Designing a minibinder for a Haemophilus RelE/ParE family toxin

The target is a RelE/ParE family toxin from a type II toxin-antitoxin system of Haemophilus, or possibly one domain of it. The binding site spans its C-terminal helix, neighbouring strands and nearby loops.

Target sequence: MTYKLTFSPKAKKEWDKLGDTIKNQFKKKLLERLENPHVPADRLSGFSGVFYKIKLRSVGYRLVYEVIEDKVIVYVLAVGKRERAEVYTAARDRLN

The starting binder has 81 residues in four helices: SMRAVARVILDGMDAYFEERLPDLLPRWQAIGREKRRRLARARTDDEIESVLDDAFDDIEVGLGLPGFTSDFARALAAMAQ

Computed backbone of the complex, before any changes:
Amino acid sequence: MTYKLTFSPKAKKEWDKLGDTIKNQFKKKLLERLENPHVPADRLSGFSGVFYKIKLRSVGYRLVYEVIEDKVIVYVLAVGKRERAEVYTAARDRLN
Amino acid sequence: SMRAVARVILDGMDAYFEERLPDLLPRWQAIGREKRRRLARARTDDEIESVLDDAFDDIEVGLGLPGFTSDFARALAAMAQ
């Protein structure tokens, strides 16, 4: 069963801003998820629905999607780079 | 060590919710307990960073606080000063 890929308006704008290399990496992973979107190891716990994350670990990007089972949809809610350097710097400063 | 950094970050999140967002504190505490369990079992720096990354996404997307990472970084830096 192949799920339909859909983006929220906000996620679509974020996606359109991605470079081609990052888009291609996400496309490869999304093709796999559209055949089987339920990946327990990647499930997000702070949500009331069924949500998962795809991580591009080497480049620090992630994509968050919801599975809308009754419509057979993978609904992308967020995509972007993780920029948490300031948090890590502040935390390290507290250790010193 | 990355483990020590993670503990500073999670403890800072406790303080942040207690002081600034007490209405969300119980929801954060549930998330934070799950993250601390994962942190105790993590064996590599990559696994520890993954726990933290998931905590930030749970807060920003799950609790609906899209500016949290920036706001928290400033709060944590102010405590270090």

All structures and binding outcomes here are computed, and only experiments could confirm them. Each step makes one or two swaps in the incumbent, the best binder so far.

Step 1. Up, down or flat: where does predicted binding go with V8R and E60Y?

Result: Down, by a lot. Binder Val8, in helix 1, nestles against target Ala91, Arg94 and Leu95, while binder Glu60, in helix 3, only grazes target Arg84. The variant cannot be placed reliably on the target. A long, positive arginine probably fits badly in valine's snug spot beside another arginine, though the tyrosine may also contribute.

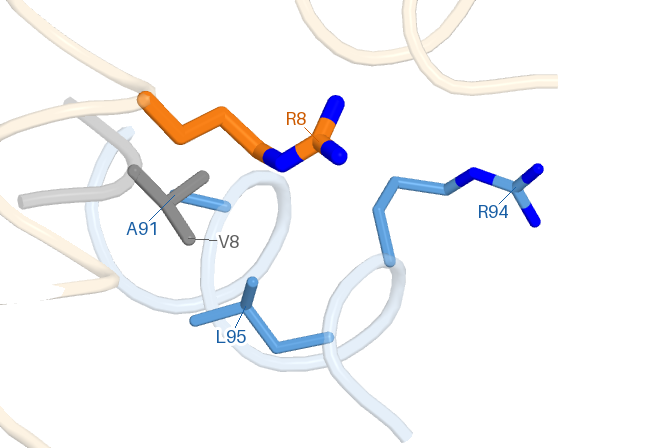
V8R beside target Ala91, Arg94 and Leu95, with the old side chain in gray, the new one in orange and the target's residues in blue. These views use one predicted model apiece and draw its polar contacts as dashes; the description keeps to bonds found in a majority of the models.

Step 2. Should V61F be considered a downgrade from the incumbent?

Result: No, a predicted upgrade. Binder Val61, in helix 3, touches target Phe47. Phenylalanine instead reaches a hydrophobic patch formed by target Leu44, Phe51, Val64, Leu77 and Ala78, while binder Arg27 picks up the contact with Phe47. The larger ring plausibly buries nonpolar surface that valine cannot reach. V61F is carried forward.

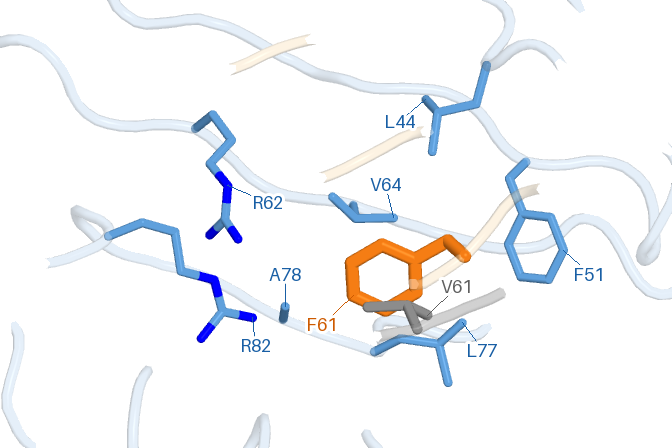
V61F among target Leu44, Phe51, Val64, Leu77 and Ala78.

Step 3. What is the likely effect of F61Q with G64S?

Result: A large predicted loss in binding, with no trustworthy model of the complex. Glutamine offers a polar amide to the hydrophobic patch that binder Phe61 covers, a likely mismatch. The binder's loop residue Gly64 only brushes target Ser48, but replacing a flexible glycine may have its own cost.

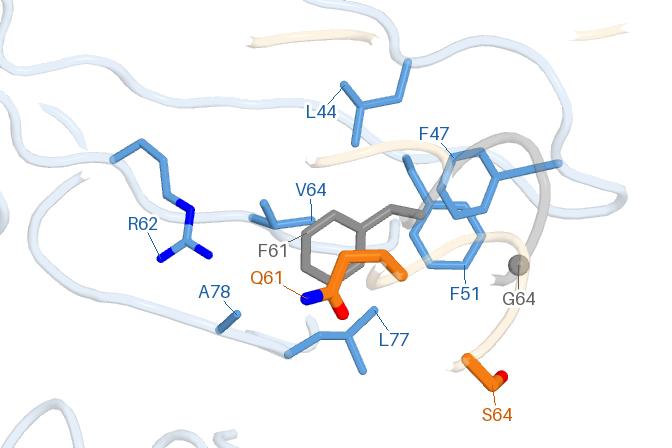
F61Q and G64S with target Leu44, Phe47, Phe51 and Val64.

Step 4. Is the variant with D54W and D57W worth synthesizing for tighter binding?

Result: No, it is predicted to bind far worse. In helix 3, binder Asp54 forms salt bridges with target Lys53 and Lys55, and binder Asp57 with target Lys53 and Arg62. The variant finds no convincing bound arrangement. Bulky, neutral tryptophans presumably suit this positive surface poorly, though the two swaps cannot be separated.

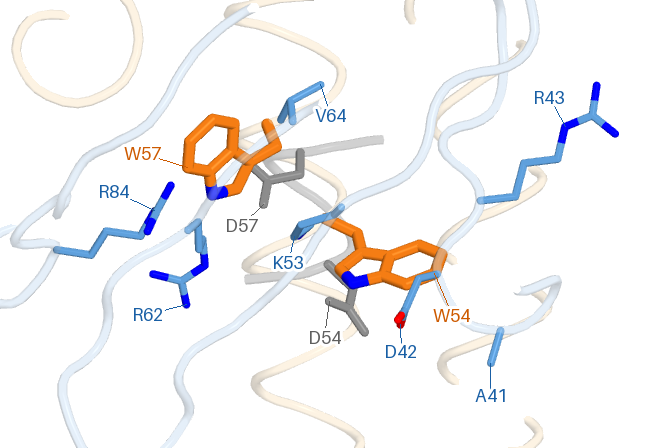
D54W and D57W near target Lys53, Arg62 and Val64.

Step 5. Do D57A and F61L send predicted binding up, down or nowhere?

Result: Down. Binder Ala57 touches target Leu44 and Arg62 but cannot form aspartate's salt bridges. Binder Leu61 keeps target Val64 and Ala78 and gains Phe47, but lets go of Leu44, Phe51 and Leu77. Lost charge pairing, thinner coverage of the patch, or both could be responsible.

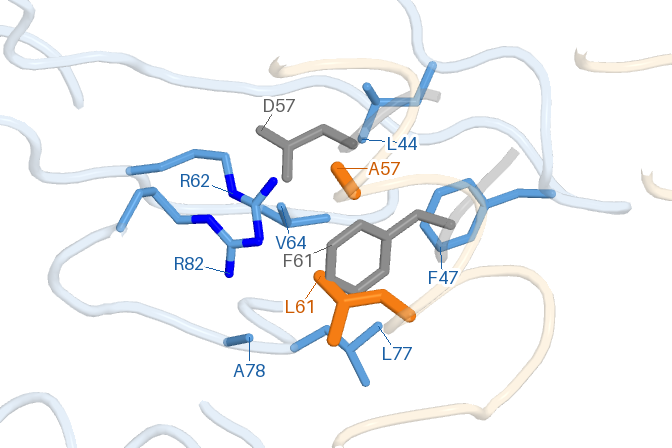
D57A and F61L with target Leu44, Phe47, Arg62, Val64 and Ala78.

Step 6. Would A80S be a downgrade?

Result: No, it is computed to be an upgrade. Near the end of helix 4, binder Ala80 rests on target Arg94, whereas serine rests on target Asp93. Binder Val5 also loses touch with target Tyr88. A small polar residue may suit a helix end, but these contacts do not clearly explain the gain. A80S joins the incumbent.

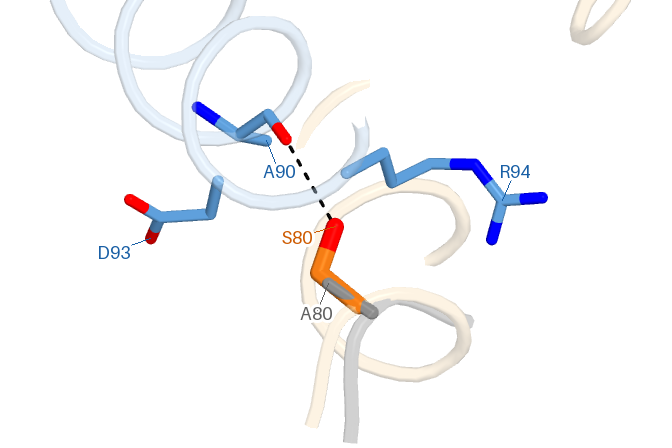
A80S beside target Ala90, Asp93 and Arg94.

Step 7. What is S50D likely to do?

Result: No real change in binding is expected. Binder Ser50, in helix 3, hardly reaches target Lys55, while aspartate forms salt bridges with Lys55, Arg57 and Arg82. However, binder Phe56, Glu60 and Thr69 all lose their hold on target Arg82, so the new pairings may merely replace existing ones. The incumbent keeps serine.

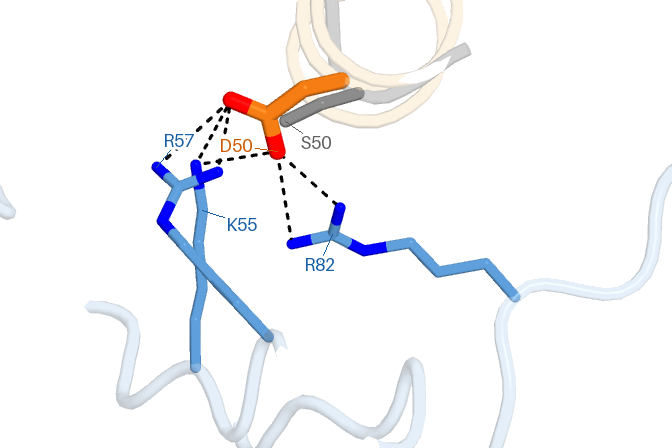
S50D with target Lys55, Arg57 and Arg82.

Step 8. If the goal is tighter binding, is L24I with L76V worth making?

Result: No, modelled binding is worse. In helix 2, binder Leu24 leans on target Phe47, but isoleucine makes no lasting contact. In helix 4, binder Leu76 lies across target Ala90, Ala91 and Arg94, while valine reaches only Ala90. Both replacements branch close to the backbone, and either may fit less well than leucine.

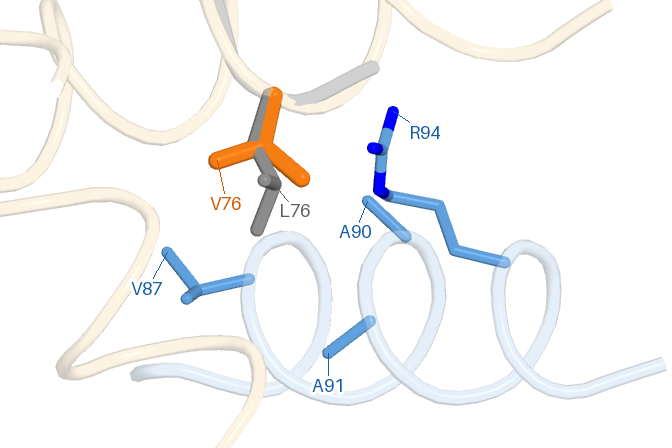
L76V near target Val87, Ala90, Ala91 and Arg94.

Step 9. Up, down or flat: how does M79A affect computed binding?

Result: Flat. Binder Met79, in helix 4, hydrogen-bonds to target Arg94 through its backbone, and alanine only skims that residue. The methionine side chain appears to add little at this point. The swap is not kept.

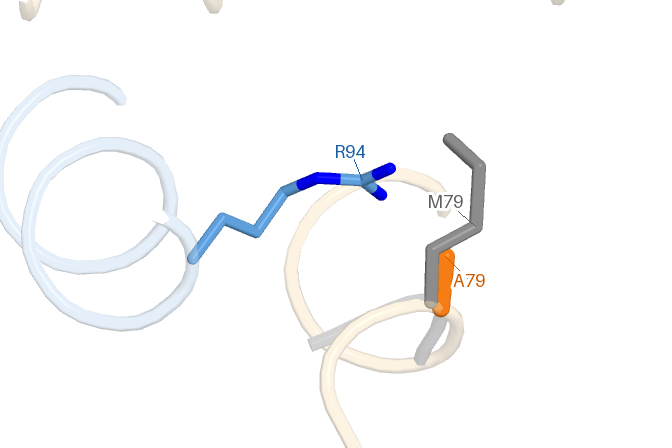
M79A next to target Arg94.

Step 10. Does R27I count as a downgrade from the incumbent?

Result: No, essentially a lateral move in the prediction. Arginine and isoleucine at this helix 2 position both lie against target Phe47, suggesting that the contact relies on the side chain's carbon atoms more than its charge. Binder Arg27 stays.

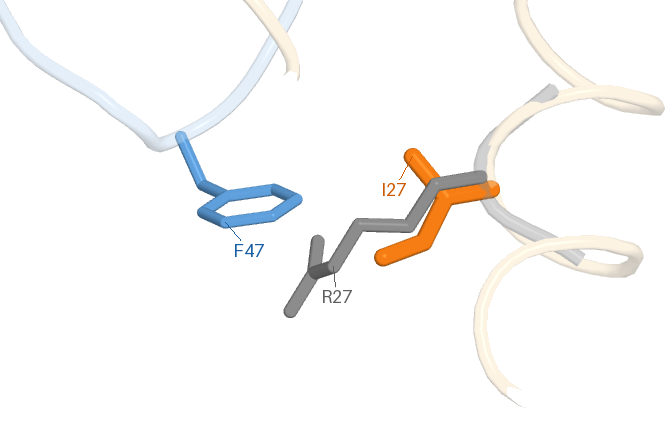
R27I beside target Phe47.

Step 11. What effect should we expect from T69D with S80E?

Result: Little change in predicted binding. In helix 4, binder Asp69 turns threonine's hydrogen bond to target Arg82 into a salt bridge. Binder Glu80 trades serine's contact with target Asp93 for a bond from its own backbone to target Arg94. Competition from water may limit what such polar contacts are worth. Neither swap is kept.

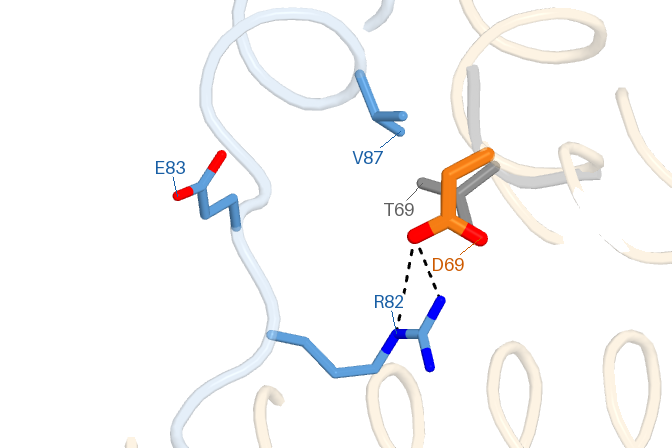
T69D with target Arg82, Glu83 and Val87.

Step 12. Would D46E with T69Q be worth synthesizing to tighten binding?

Result: Yes, the prediction improves. Binder Gln69 keeps the hydrogen bond to target Arg82 and adds one to the backbone of target Glu83. In helix 3, binder Glu46 just reaches target Arg57, where aspartate has no stable partner. Glutamine's longer reach is an appealing explanation, but neither swap is tested alone. Both are carried forward.

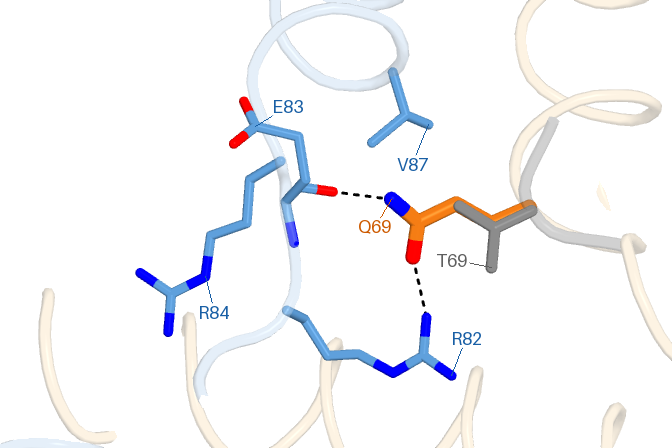
T69Q with target Arg82, Glu83, Arg84 and Val87.

Step 13. Is modelled binding up, down or flat with F56D?

Result: Down. Binder Phe56, in helix 3, presses against target Arg82 and Val87. Aspartate keeps Arg82 and pairs with target Arg84, but leaves Val87, and binder Glu49 loses target Arg84 and Tyr88. The new salt bridge seems to displace an existing one while sacrificing hydrophobic contact.

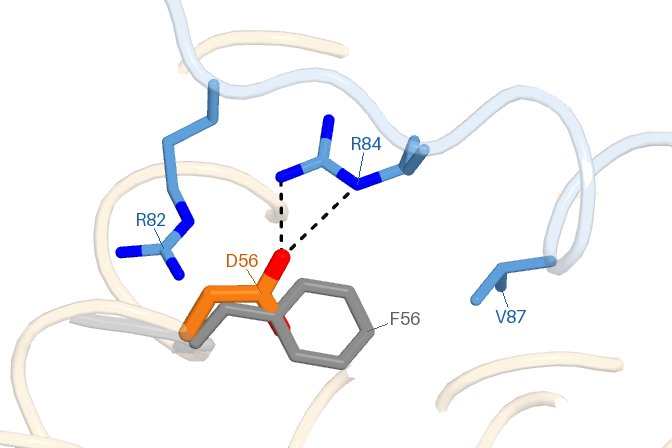
F56D near target Arg82, Arg84 and Val87.

Step 14. Should we regard D11R with M79L as a downgrade?

Result: Yes, a predicted downgrade. Binder position 11, in helix 1, makes no consistent target contact before or after. Binder Leu79 still touches target Arg94 but lacks methionine's backbone hydrogen bond. Since M79A loses that bond harmlessly in step 9, the contacts explain little. Adding positive charge to the binder may be unfavorable against such a basic site.

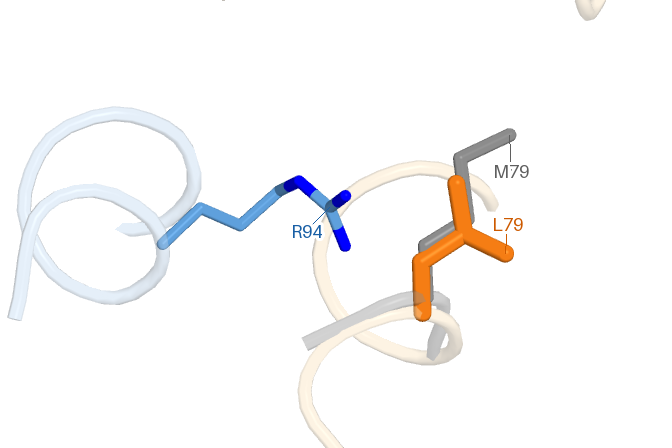
M79L next to target Arg94.

Step 15. What is the likely effect of S50D, now that the binder carries Glu46 and Gln69?

Result: A loss in expected binding. Binder Ser50 now hydrogen-bonds to target Lys55. Aspartate pairs with target Lys55 and Arg57, but binder Glu49 loses target Arg84 and binder Met2 loses target Tyr88. As in step 7, new salt bridges come with losses elsewhere, and the balance appears to depend on the surrounding sequence.

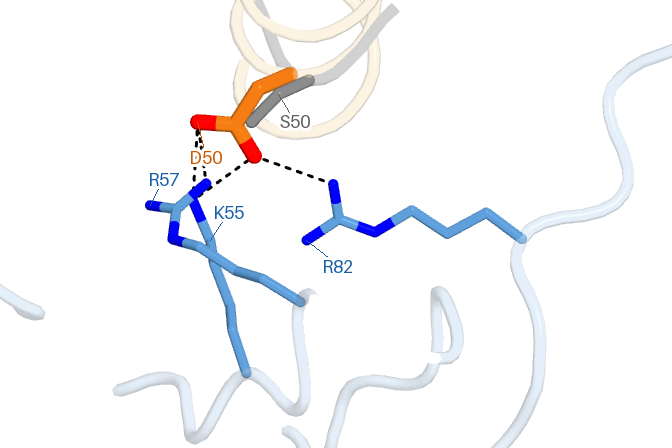
S50D alongside target Lys55, Arg57 and Arg82.

Step 16. Is E46Q worth making for a tighter binder?

Result: Probably not, as computed binding looks unchanged. Binder Glu46 has only a glancing contact with target Arg57, and glutamine has no persistent one. The charge here seems dispensable, which hints, without proving it, that T69Q matters more in step 12. Glu46 remains.

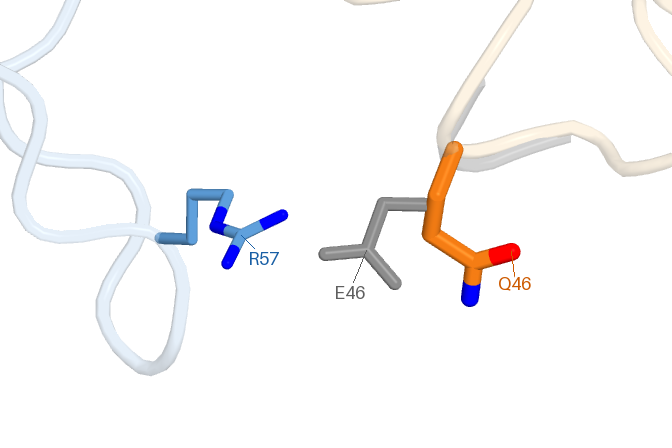
E46Q near target Arg57.

Step 17. Which way does F56L move predicted binding: up, down or neither?

Result: Down. Binder Leu56 settles on target Arg84 instead of Arg82 and Val87, and binder Gln69 loses its hydrogen bond to target Arg82. Leucine and aspartate both give up the contact with Val87, suggesting that the ring's size and shape matter beyond simple hydrophobicity.

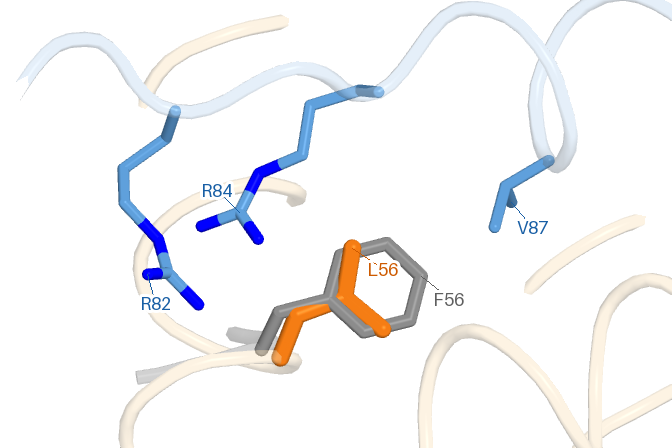
F56L with target Arg82, Arg84 and Val87.

Step 18. Is D54L with F61I a downgrade from the incumbent?

Result: Yes, a severe one by prediction, leaving no dependable bound structure. Leucine removes the charge that pairs binder Asp54 with target Lys53 and Lys55, and isoleucine replaces the ring on the hydrophobic patch. Both losses are plausible causes, and their shares are unknown.

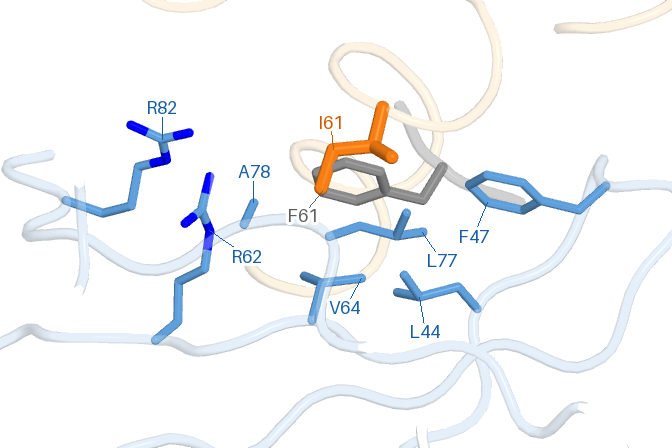
F61I among target Leu44, Phe47, Val64, Leu77 and Ala78.

Step 19. What are E49L and G62E likely to do together?

Result: They weaken predicted binding. In helix 3, binder Leu49 still touches target Arg84 and Tyr88 but forfeits glutamate's salt bridge to Arg84. Binder Gly62 bonds backbone to backbone with target Phe47 and Ser48. Glutamate loses those bonds, though it hydrogen-bonds to Ser48 and touches target Leu44, Ser45, Phe47 and Phe51. Binder Leu24 and Leu63 also part from Phe47. A side chain at binder position 62 may push this target loop away, but either swap could be costly.

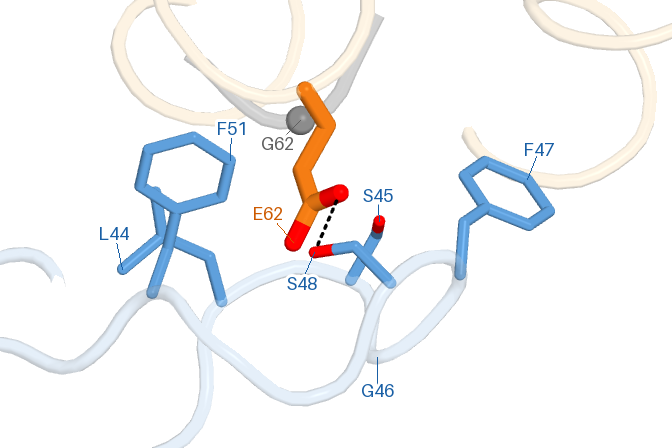
G62E with target Leu44, Ser45, Phe47, Ser48 and Phe51.

The best design overall is the incumbent from step 12, which carries D46E, V61F, T69Q and A80S and is predicted to bind far better than the starting binder.

Final sequence: SMRAVARVILDGMDAYFEERLPDLLPRWQAIGREKRRRLARARTDEEIESVLDDAFDDIEFGLGLPGFQSDFARALAAMSQ

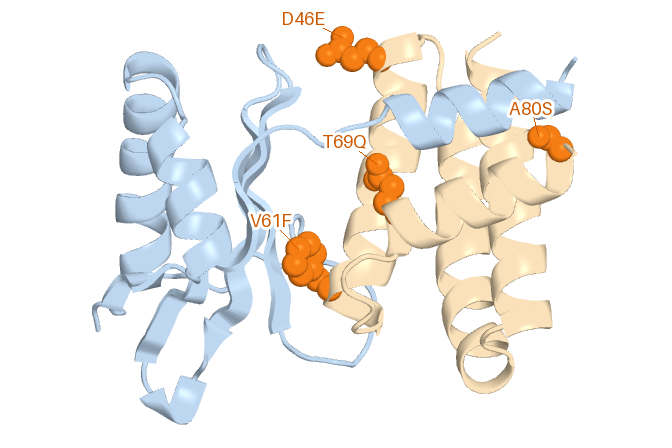
The whole final complex, with the target in pale blue, the binder in pale orange and the side chains that differ from the start as orange spheres.

The predictions favor a binder whose helix 3 combines aromatic packing with acidic side chains. Binder Phe61 covers the patch around target Phe51, Val64 and Leu77, and binder Phe56 lies against target Arg82 and Val87. Single swaps support both rings. Binder Glu49, Asp54 and Asp57 pair with the target's lysines and arginines, binder Gly62 lets the backbones meet, and binder Val8, Leu24 and Leu76 supply nonpolar packing, although the evidence for these comes from paired swaps. In helix 4, the predictions lean toward neutral polar residues, Gln69 and Ser80, while binder positions 27 and 46 tolerate the changes tried.

They disfavor replacing either ring with a smaller or polar side chain, as well as variants that strip the central aspartates or put long charged residues at binder positions 8 or 62. Extra salt bridges alone promise no predicted gain, especially when existing contacts give way to them.